The target was a HEPN domain-containing protein from Lachnospiraceae.

Target sequence: MNSEDRKNLAKVRYERAVELLKAANILLKENDFKSANNRAFYSSEQAIKAVLSIIEKSSETHNGILSIFNMEFIHKPSQYFSKEDMKMFRSMGRIREASDYDDFYIANKAECENQVAQAKHILEKVYIYLNDNGVFENE

Starting binder sequence: EKKLTREEREILAEVERELERIKKGAPVTLETFFSIARKLSKLIGSSRARRLRNELLKEFRKYLQ

Computed backbone of the complex, before any changes:
């Protein structure tokens, strides 16, 4: 995949991440905390996938995305992402899994606000990376 | 500090006007932010452009709320 194709894919994925975050905010306002947790997680995942498209890496699973992101941006130190960002992304996956599949999990507003805030933080960090990599120069 | 060409000064003035409208509550979309980022990416060596990139990021954080 050439440089322009990688940038176009990254841009499309980031646009979807923003749409998912907006959906999470709407669901949070409606007190649909489990759905909001789900949308916030997929927002952050799409944003991370946009980053991975720049380095031509991908995975169809959350654990695969985590592994690639850790190896490329955390184990190899970078100016863009930290171990705290990795912990945040991993934690969001666990919150989503509980929200989707744990019959005994009780989602609450404070936890959901934190999940949405973490997604926002990840999208902010990803914006800086994509901007510096020329993603927005295209068109 | 790098000295700015006429074209560069005009681009920065346009961005400053756009950011001022955003601060005053003008309607925005995601493309609004991408468009401004594109203009600023052409001016990386300028301290004025760096300040405007930071200001754009502040407005983008509000947009993501």
């Amino acid at each position: 995949m050439n440089s322009e194709d990688r940038k176009n894919l990254a841009k499309v994925r980031y646009e979807r991440a923003v749409e998912l975050l907006k959906a999470a905010n709407i669901l949070l306002k409606e007190n649909d905390f489990k759905s909001a947790n789900n949308r916030a997680f997929y927002s952050s995942e799409q944003a991370i996938k946009a980053v991975l498209s720049i380095i031509e890496k991908s995975s169809e699973t959350h654990n695969g995305i985590l592994s690639i992101f850790n190896m490329e941006f955390i184990h190899k130190p970078s100016q863009y992402f930290s171990k705290e960002d990795m912990k945040m992304f991993r934690s969001m996956g666990r919150i989503r899994e509980a929200s989707d599949y744990d019959d005994f999990y009780i989602a609450n507003k404070a936890e959901c606000e934190n999940q949405v805030a973490q997604a926002k933080h990840i999208l902010e960090k990803v914006y800086i990376y994509l901007n510096d990599n020329g993603v927005f120069e295209n068109e | 500090e790098k000295k700015l060409t006429r074209e560069e000064r005009e681009i920065l003035a346009e961005v400053e006007r756009e950011l001022e409208r955003i601060k005053k509550g003008a309607p925005v979309t995601l493309e609004t932010f991408f468009s401004i980022a594109r203009k600023l990416s052409k001016l990386i060596g300028s301290s004025r452009a760096r300040r405007l990139r930071n200001e754009l990021l502040k407005e983008f954080r509000k947009y993501l709320q």

All structures and binding effects described here were predicted, and none was measured.

## Round 1: position 60

Substituting F to M at position 60 of the binder was predicted to be severely damaging. In the starting design, which served as the first template, F60 lay on helix 3 against the target's Y14 and Y127. The variant could not be placed reliably on the target. Methionine is hydrophobic but flexible, and probably could not reproduce the fit of a flat ring against these tyrosines.

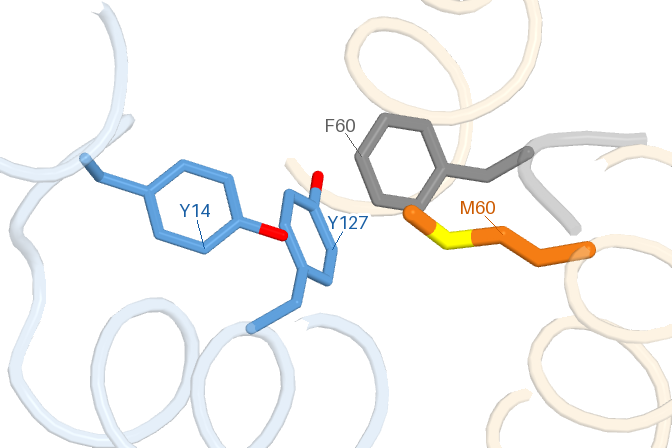
F to M at position 60 beside target Y14 and Y127, with the old side chain in gray, the new one in orange and target residues in blue. The close-ups each come from a single predicted structure, whose polar contacts are dashed; the text goes by what most predictions agree on, which may be fewer bonds.

## Round 2: position 65

With Q to N at position 65, the design scored above the template and replaced it. At the binder's C-terminus, Q65 had rested against target K120 and made a backbone hydrogen bond with target N25. N65 instead hydrogen-bonded to K120, suggesting that the shorter amide suited this lysine. Elsewhere, binder E31 no longer sat close to the like-charged target E15, which may also have helped.

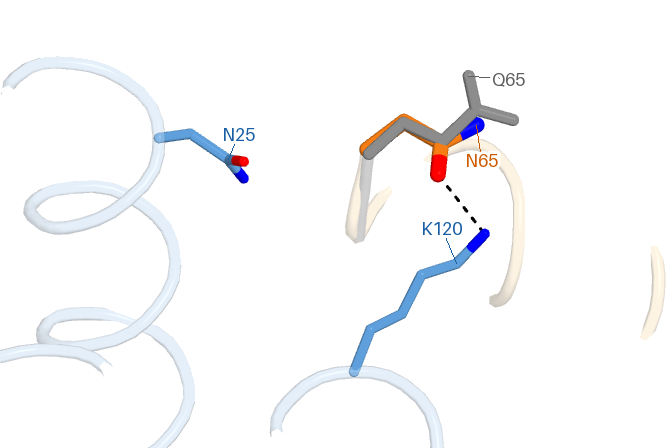
Q to N at position 65, with target N25 and K120.

## Round 3: positions 61 and 64

The pairing of R to Q at position 61 with L to Q at position 64 scored far below the template. On helix 3, R61 had formed a salt bridge with target E124, while L64 lay against target V18, L21 and K120. No dependable binding arrangement emerged. Glutamine removed a charge at one site and put a polar group on a largely hydrophobic patch at the other; either could have been responsible.

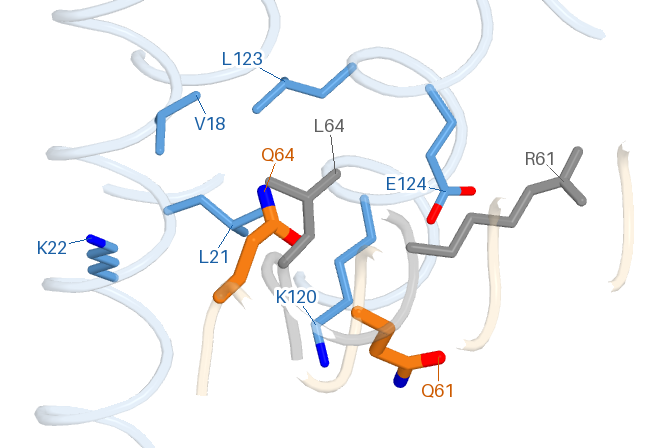
R to Q at position 61 and L to Q at position 64, with target V18, L21, K22, K120, L123 and E124.

## Round 4: position 41

S to V at position 41 was predicted to be highly damaging. S41, on helix 2, had touched E137 in a target loop, and the variant's placement was uncertain. Valine offers a carboxylate no polar partner, and its branching near the backbone is unfavorable in helices. These were plausible costs, although the modest original contact did not explain so large a loss.

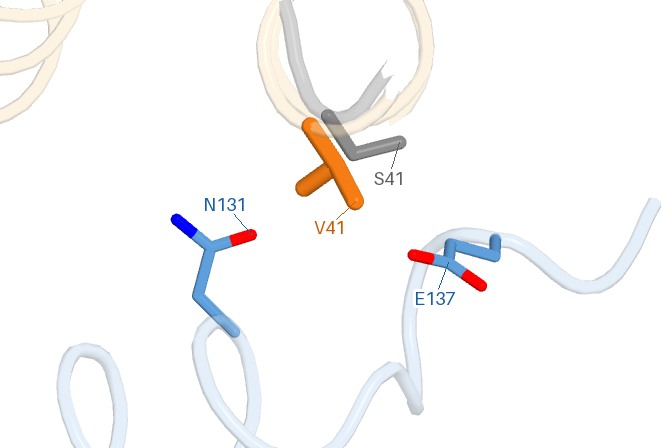
S to V at position 41, overlaid on the template's pose, with target N131 and E137.

## Round 5: positions 30 and 41

A variant carrying L to D at position 30 and S to R at position 41 scored well below the template, by a large margin. L30, on helix 2, had lain against target E15 and V18, and S41 against target E137. The complex could no longer be modelled with confidence. Aspartate may have been repelled by E15 while offering little to V18, but its effect could not be separated from that of the arginine.

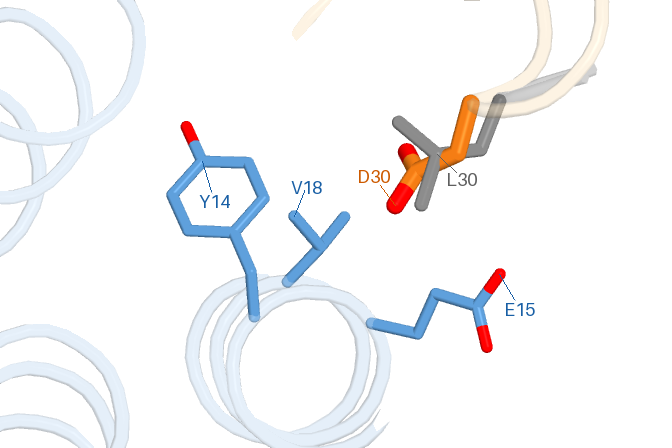
L to D at position 30, overlaid on the template's pose, with target Y14, E15 and V18.

## Round 6: positions 34 and 41

Together, F to Y at position 34 and S to Y at position 41 were predicted to be very damaging. F34, on helix 2, had nestled among target K11, Y14, E15 and F136. The variant found no clear position on the target. An added hydroxyl can be costly in such an enclosed site, though the bulky ring replacing S41 beside target E137 was an equally possible cause.

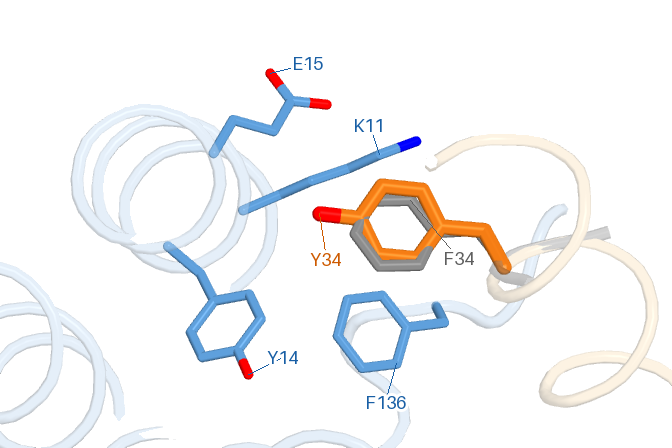
F to Y at position 34, with target K11, Y14, E15 and F136.

## Round 7: positions 30 and 63

L to W at position 30 and Y to W at position 63 left the design scoring far below the template. L30 had covered target E15 and V18, while Y63, on helix 3, had leaned on target K22 and shared a backbone hydrogen bond with it. No credible complex resulted. Tryptophan preserved hydrophobic character, so its size or shape may have been the obstacle at either site.

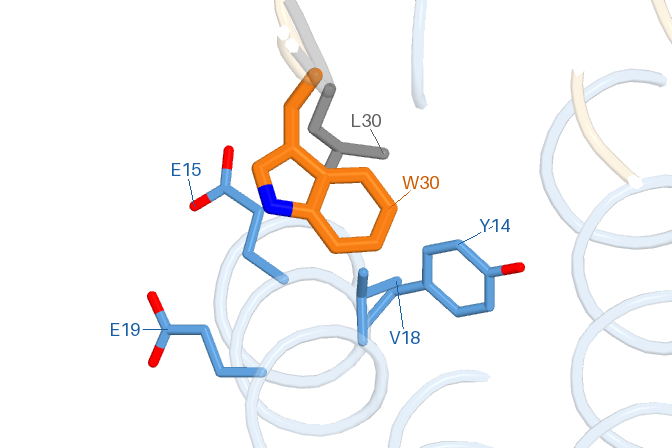
L to W at position 30, overlaid on the template's pose, with target Y14, E15, V18 and E19.

## Round 8: positions 34 and 38

The combination of F to M at position 34 and R to G at position 38 was predicted to be strongly advantageous, and it became the template. M34 kept the contacts with target K11 and F136 but gave up those with Y14 and E15. R38, a turn along helix 2, had pressed on target F136 and E137 with its positive charge near K11; G38 only grazed F136 and E137.

The prediction thus improved despite less contact at both positions. Relief of charge repulsion or of crowding may explain this, but neither substitution was tested alone.

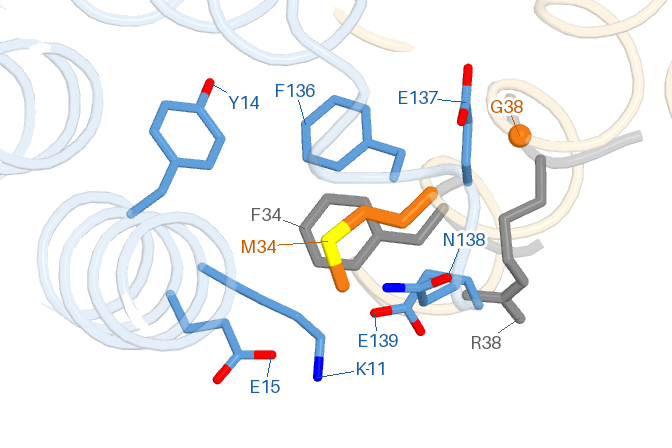
F to M at position 34 and R to G at position 38, with target K11, Y14, E15, F136, E137, N138 and E139.

## Round 9: positions 38 and 60

Introducing G to Q at position 38 and F to I at position 60 was predicted to be severely damaging, and left the binding geometry unresolved. Glutamine restored bulk where G38 had just brushed target F136 and E137. Isoleucine removed the ring that had met target Y14 and Y127. Round 1 made the ring's loss a likely contributor, without clearing the glutamine.

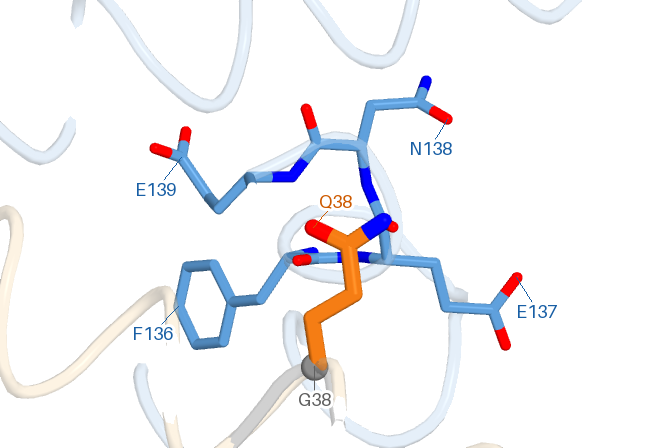
G to Q at position 38, overlaid on the template's pose, with target F136, E137, N138 and E139.

## Round 10: positions 37 and 61

With A to M at position 37 and R to Y at position 61, the design scored far below the template. The methyl group of A37, on helix 2, had touched target F136, and R61 had paired with target E124. The variant had no trustworthy placement. Methionine may have crowded F136, and tyrosine could not supply the salt bridge.

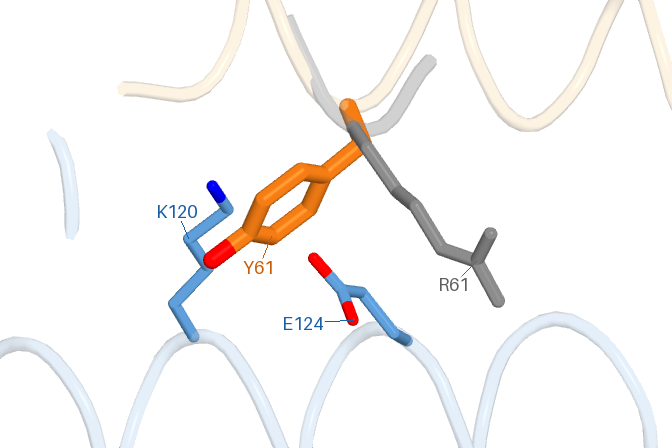
R to Y at position 61, overlaid on the template's pose, with target K120 and E124.

## Round 11: position 30

On its own, L to R at position 30 was predicted to be highly damaging. In this template L30 lay against target Y14, E15 and V18. Arginine might in principle have paired with E15, yet no convincing complex formed. Alongside the aspartate and tryptophan variants, this suggested a site suited to a medium-sized hydrophobic side chain.

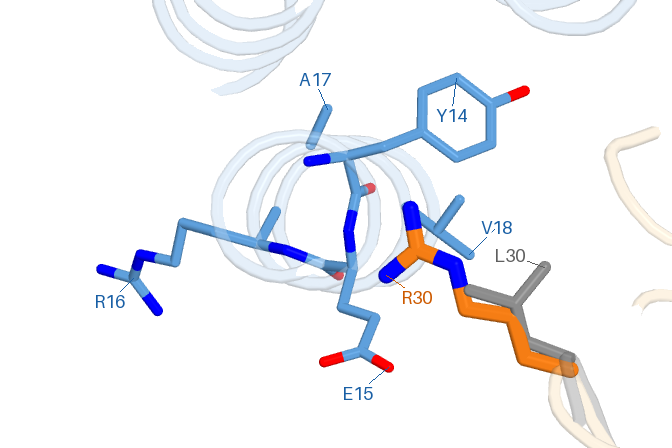
L to R at position 30, overlaid on the template's pose, with target Y14, E15, R16, A17 and V18.

## Round 12: positions 34 and 37

Reverting M to F at position 34 while substituting A to I at position 37 scored far below the template. M34 and A37 had both contacted target F136, with M34 also reaching K11. The variant's position on the target was uncertain. Phenylalanine had been accommodated in earlier templates, so the branched isoleucine, or the two bulkier residues together, may have overfilled the space around F136.

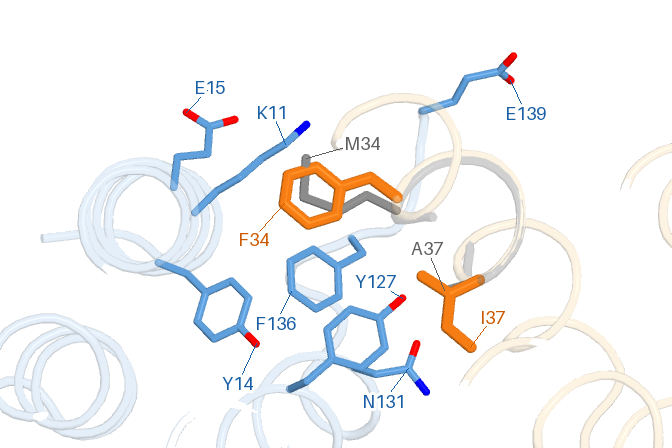
M to F at position 34 and A to I at position 37, with target K11, Y14, E15, Y127, N131, F136 and E139.

## Round 13: positions 38 and 56

G to S at position 38, combined with L to N at position 56, was predicted to be very damaging. G38 had only skimmed target F136 and E137, and L56, on helix 3, had scarcely reached target Y127. Such light contacts did not explain why the model lost a definite binding arrangement. Asparagine, a poorer helix former than leucine, may have unsettled the binder itself.

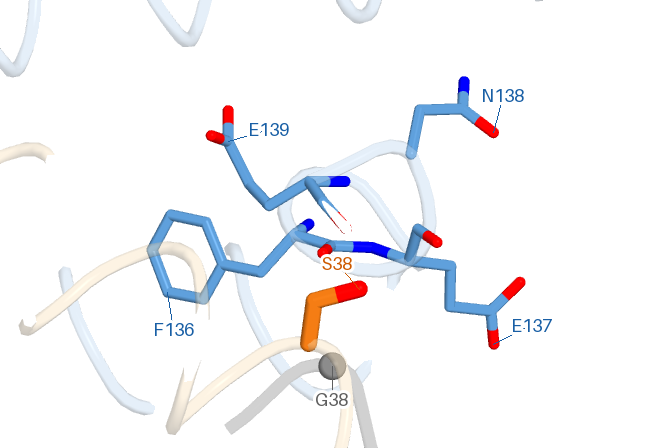
G to S at position 38, overlaid on the template's pose, with target F136, E137, N138 and E139.

## Round 14: positions 61 and 65

The variant with R to N at position 61 and N to E at position 65 scored far below the template. N61 touched target K120 and E124 but lacked arginine's salt bridge to E124. E65 replaced the hydrogen bond to K120 with a salt bridge. Elsewhere, binder L64 gained contact with target L123, and binder R53 lost its salt bridge to target D132. The new ion pair apparently could not compensate for those lost along helix 3.

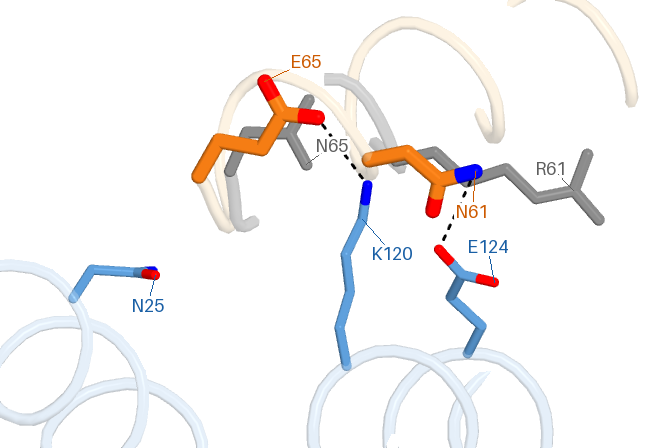
R to N at position 61 and N to E at position 65, with target N25, K120 and E124.

## Round 15: position 60

F to V at position 60 was predicted to be severely damaging. The binder adopted a different pose, in which V60 touched target E124 instead of Y14 and Y127. With methionine, isoleucine and valine all appearing in much poorer designs, hydrophobicity alone seemed insufficient here. The aromatic ring probably helped set the binder's orientation.

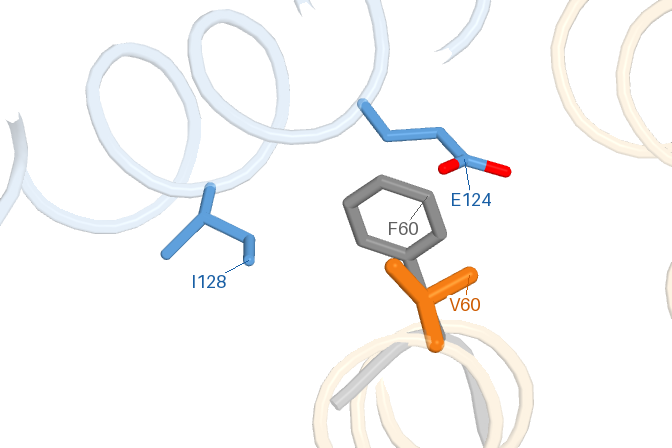
F to V at position 60, with the old binder overlaid on the new pose, beside target E124 and I128.

## Round 16: position 63

Y to F at position 63 was predicted to be tolerated, scoring about level with the template, which was retained. F63 kept both the packing against target K22 and the backbone hydrogen bond. The tyrosine hydroxyl therefore appeared dispensable, as would be expected if the ring mainly covered the lysine's nonpolar stem.

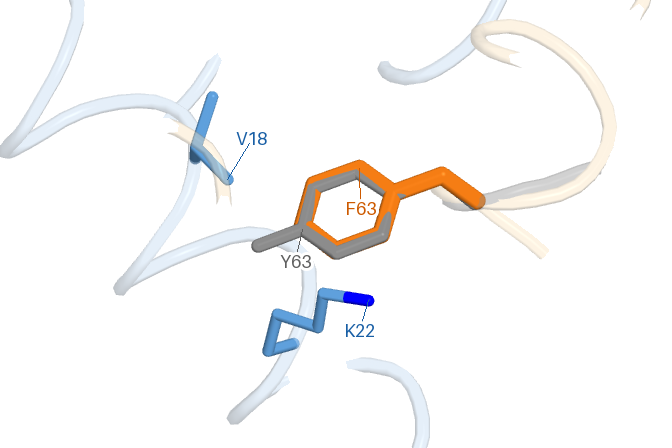
Y to F at position 63, with target V18 and K22.

## Round 17: positions 37 and 41

With A to G at position 37 and S to R at position 41, the design scored above the template and took its place. G37 exchanged alanine's contact with target F136 for a backbone hydrogen bond with target N131. Whereas S41 had only grazed N131 and E137, R41 lay along target N131, D132 and E137, hydrogen-bonded to the D132 backbone and formed a salt bridge with E137.

Nearby, binder F33 and G38 gained backbone hydrogen bonds with target Y127 and N131, respectively, and binder K42 reached E137. Glycine may have let helix 2 settle closer while arginine engaged the acidic residues, though their contributions were not separated. R41 had also appeared in round 5, on an earlier template and alongside D30, showing how a poor double variant can conceal a usable substitution.

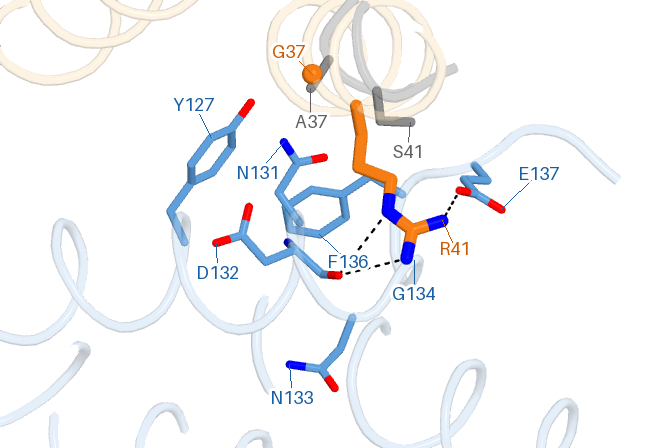
A to G at position 37 and S to R at position 41, with target Y127, N131, D132, N133, G134, F136 and E137.

## What the predictions favored

The best design came from round 17 and carried the substitutions giving M34, G37, G38, R41 and N65. It scored far above the starting binder, and its interface was modelled with confidence.

Final binder sequence: EKKLTREEREILAEVERELERIKKGAPVTLETFMSIGGKLRKLIGSSRARRLRNELLKEFRKYLN

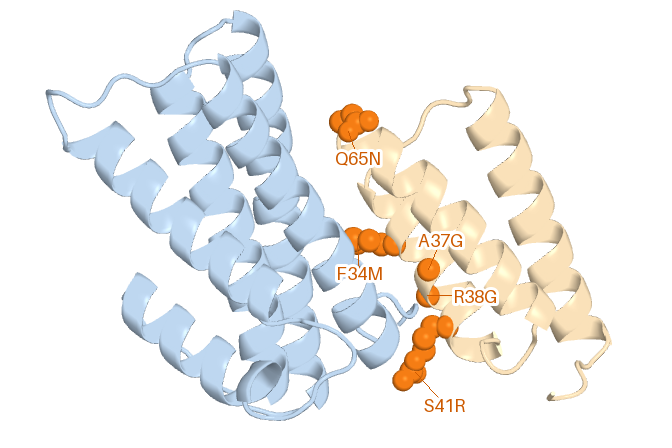
The final complex, with the target in pale blue, the binder in pale orange and side chains differing from the start as orange spheres.

The predictions favored a hydrophobic center: binder L30 against target E15 and V18, an aromatic F60 between Y14 and Y127, and L64 on V18 and L21. Binder L56 and L57 also covered Y127, and either tyrosine or phenylalanine served at position 63 against K22. Near target F136 and N131, the preferred combination was a flexible methionine at position 34 with glycines at 37 and 38.

Around this center, the favored design paired binder R41, R53 and R61 with target E137, D132 and E124, respectively, and offered K120 a short amide at position 65. The predictions argued most directly against charge at position 30, valine at 41 and loss of the ring at 60. Added bulk at 37 or 38, a polar residue at 64 and removal of R61 also looked best avoided, although that evidence came only from paired substitutions.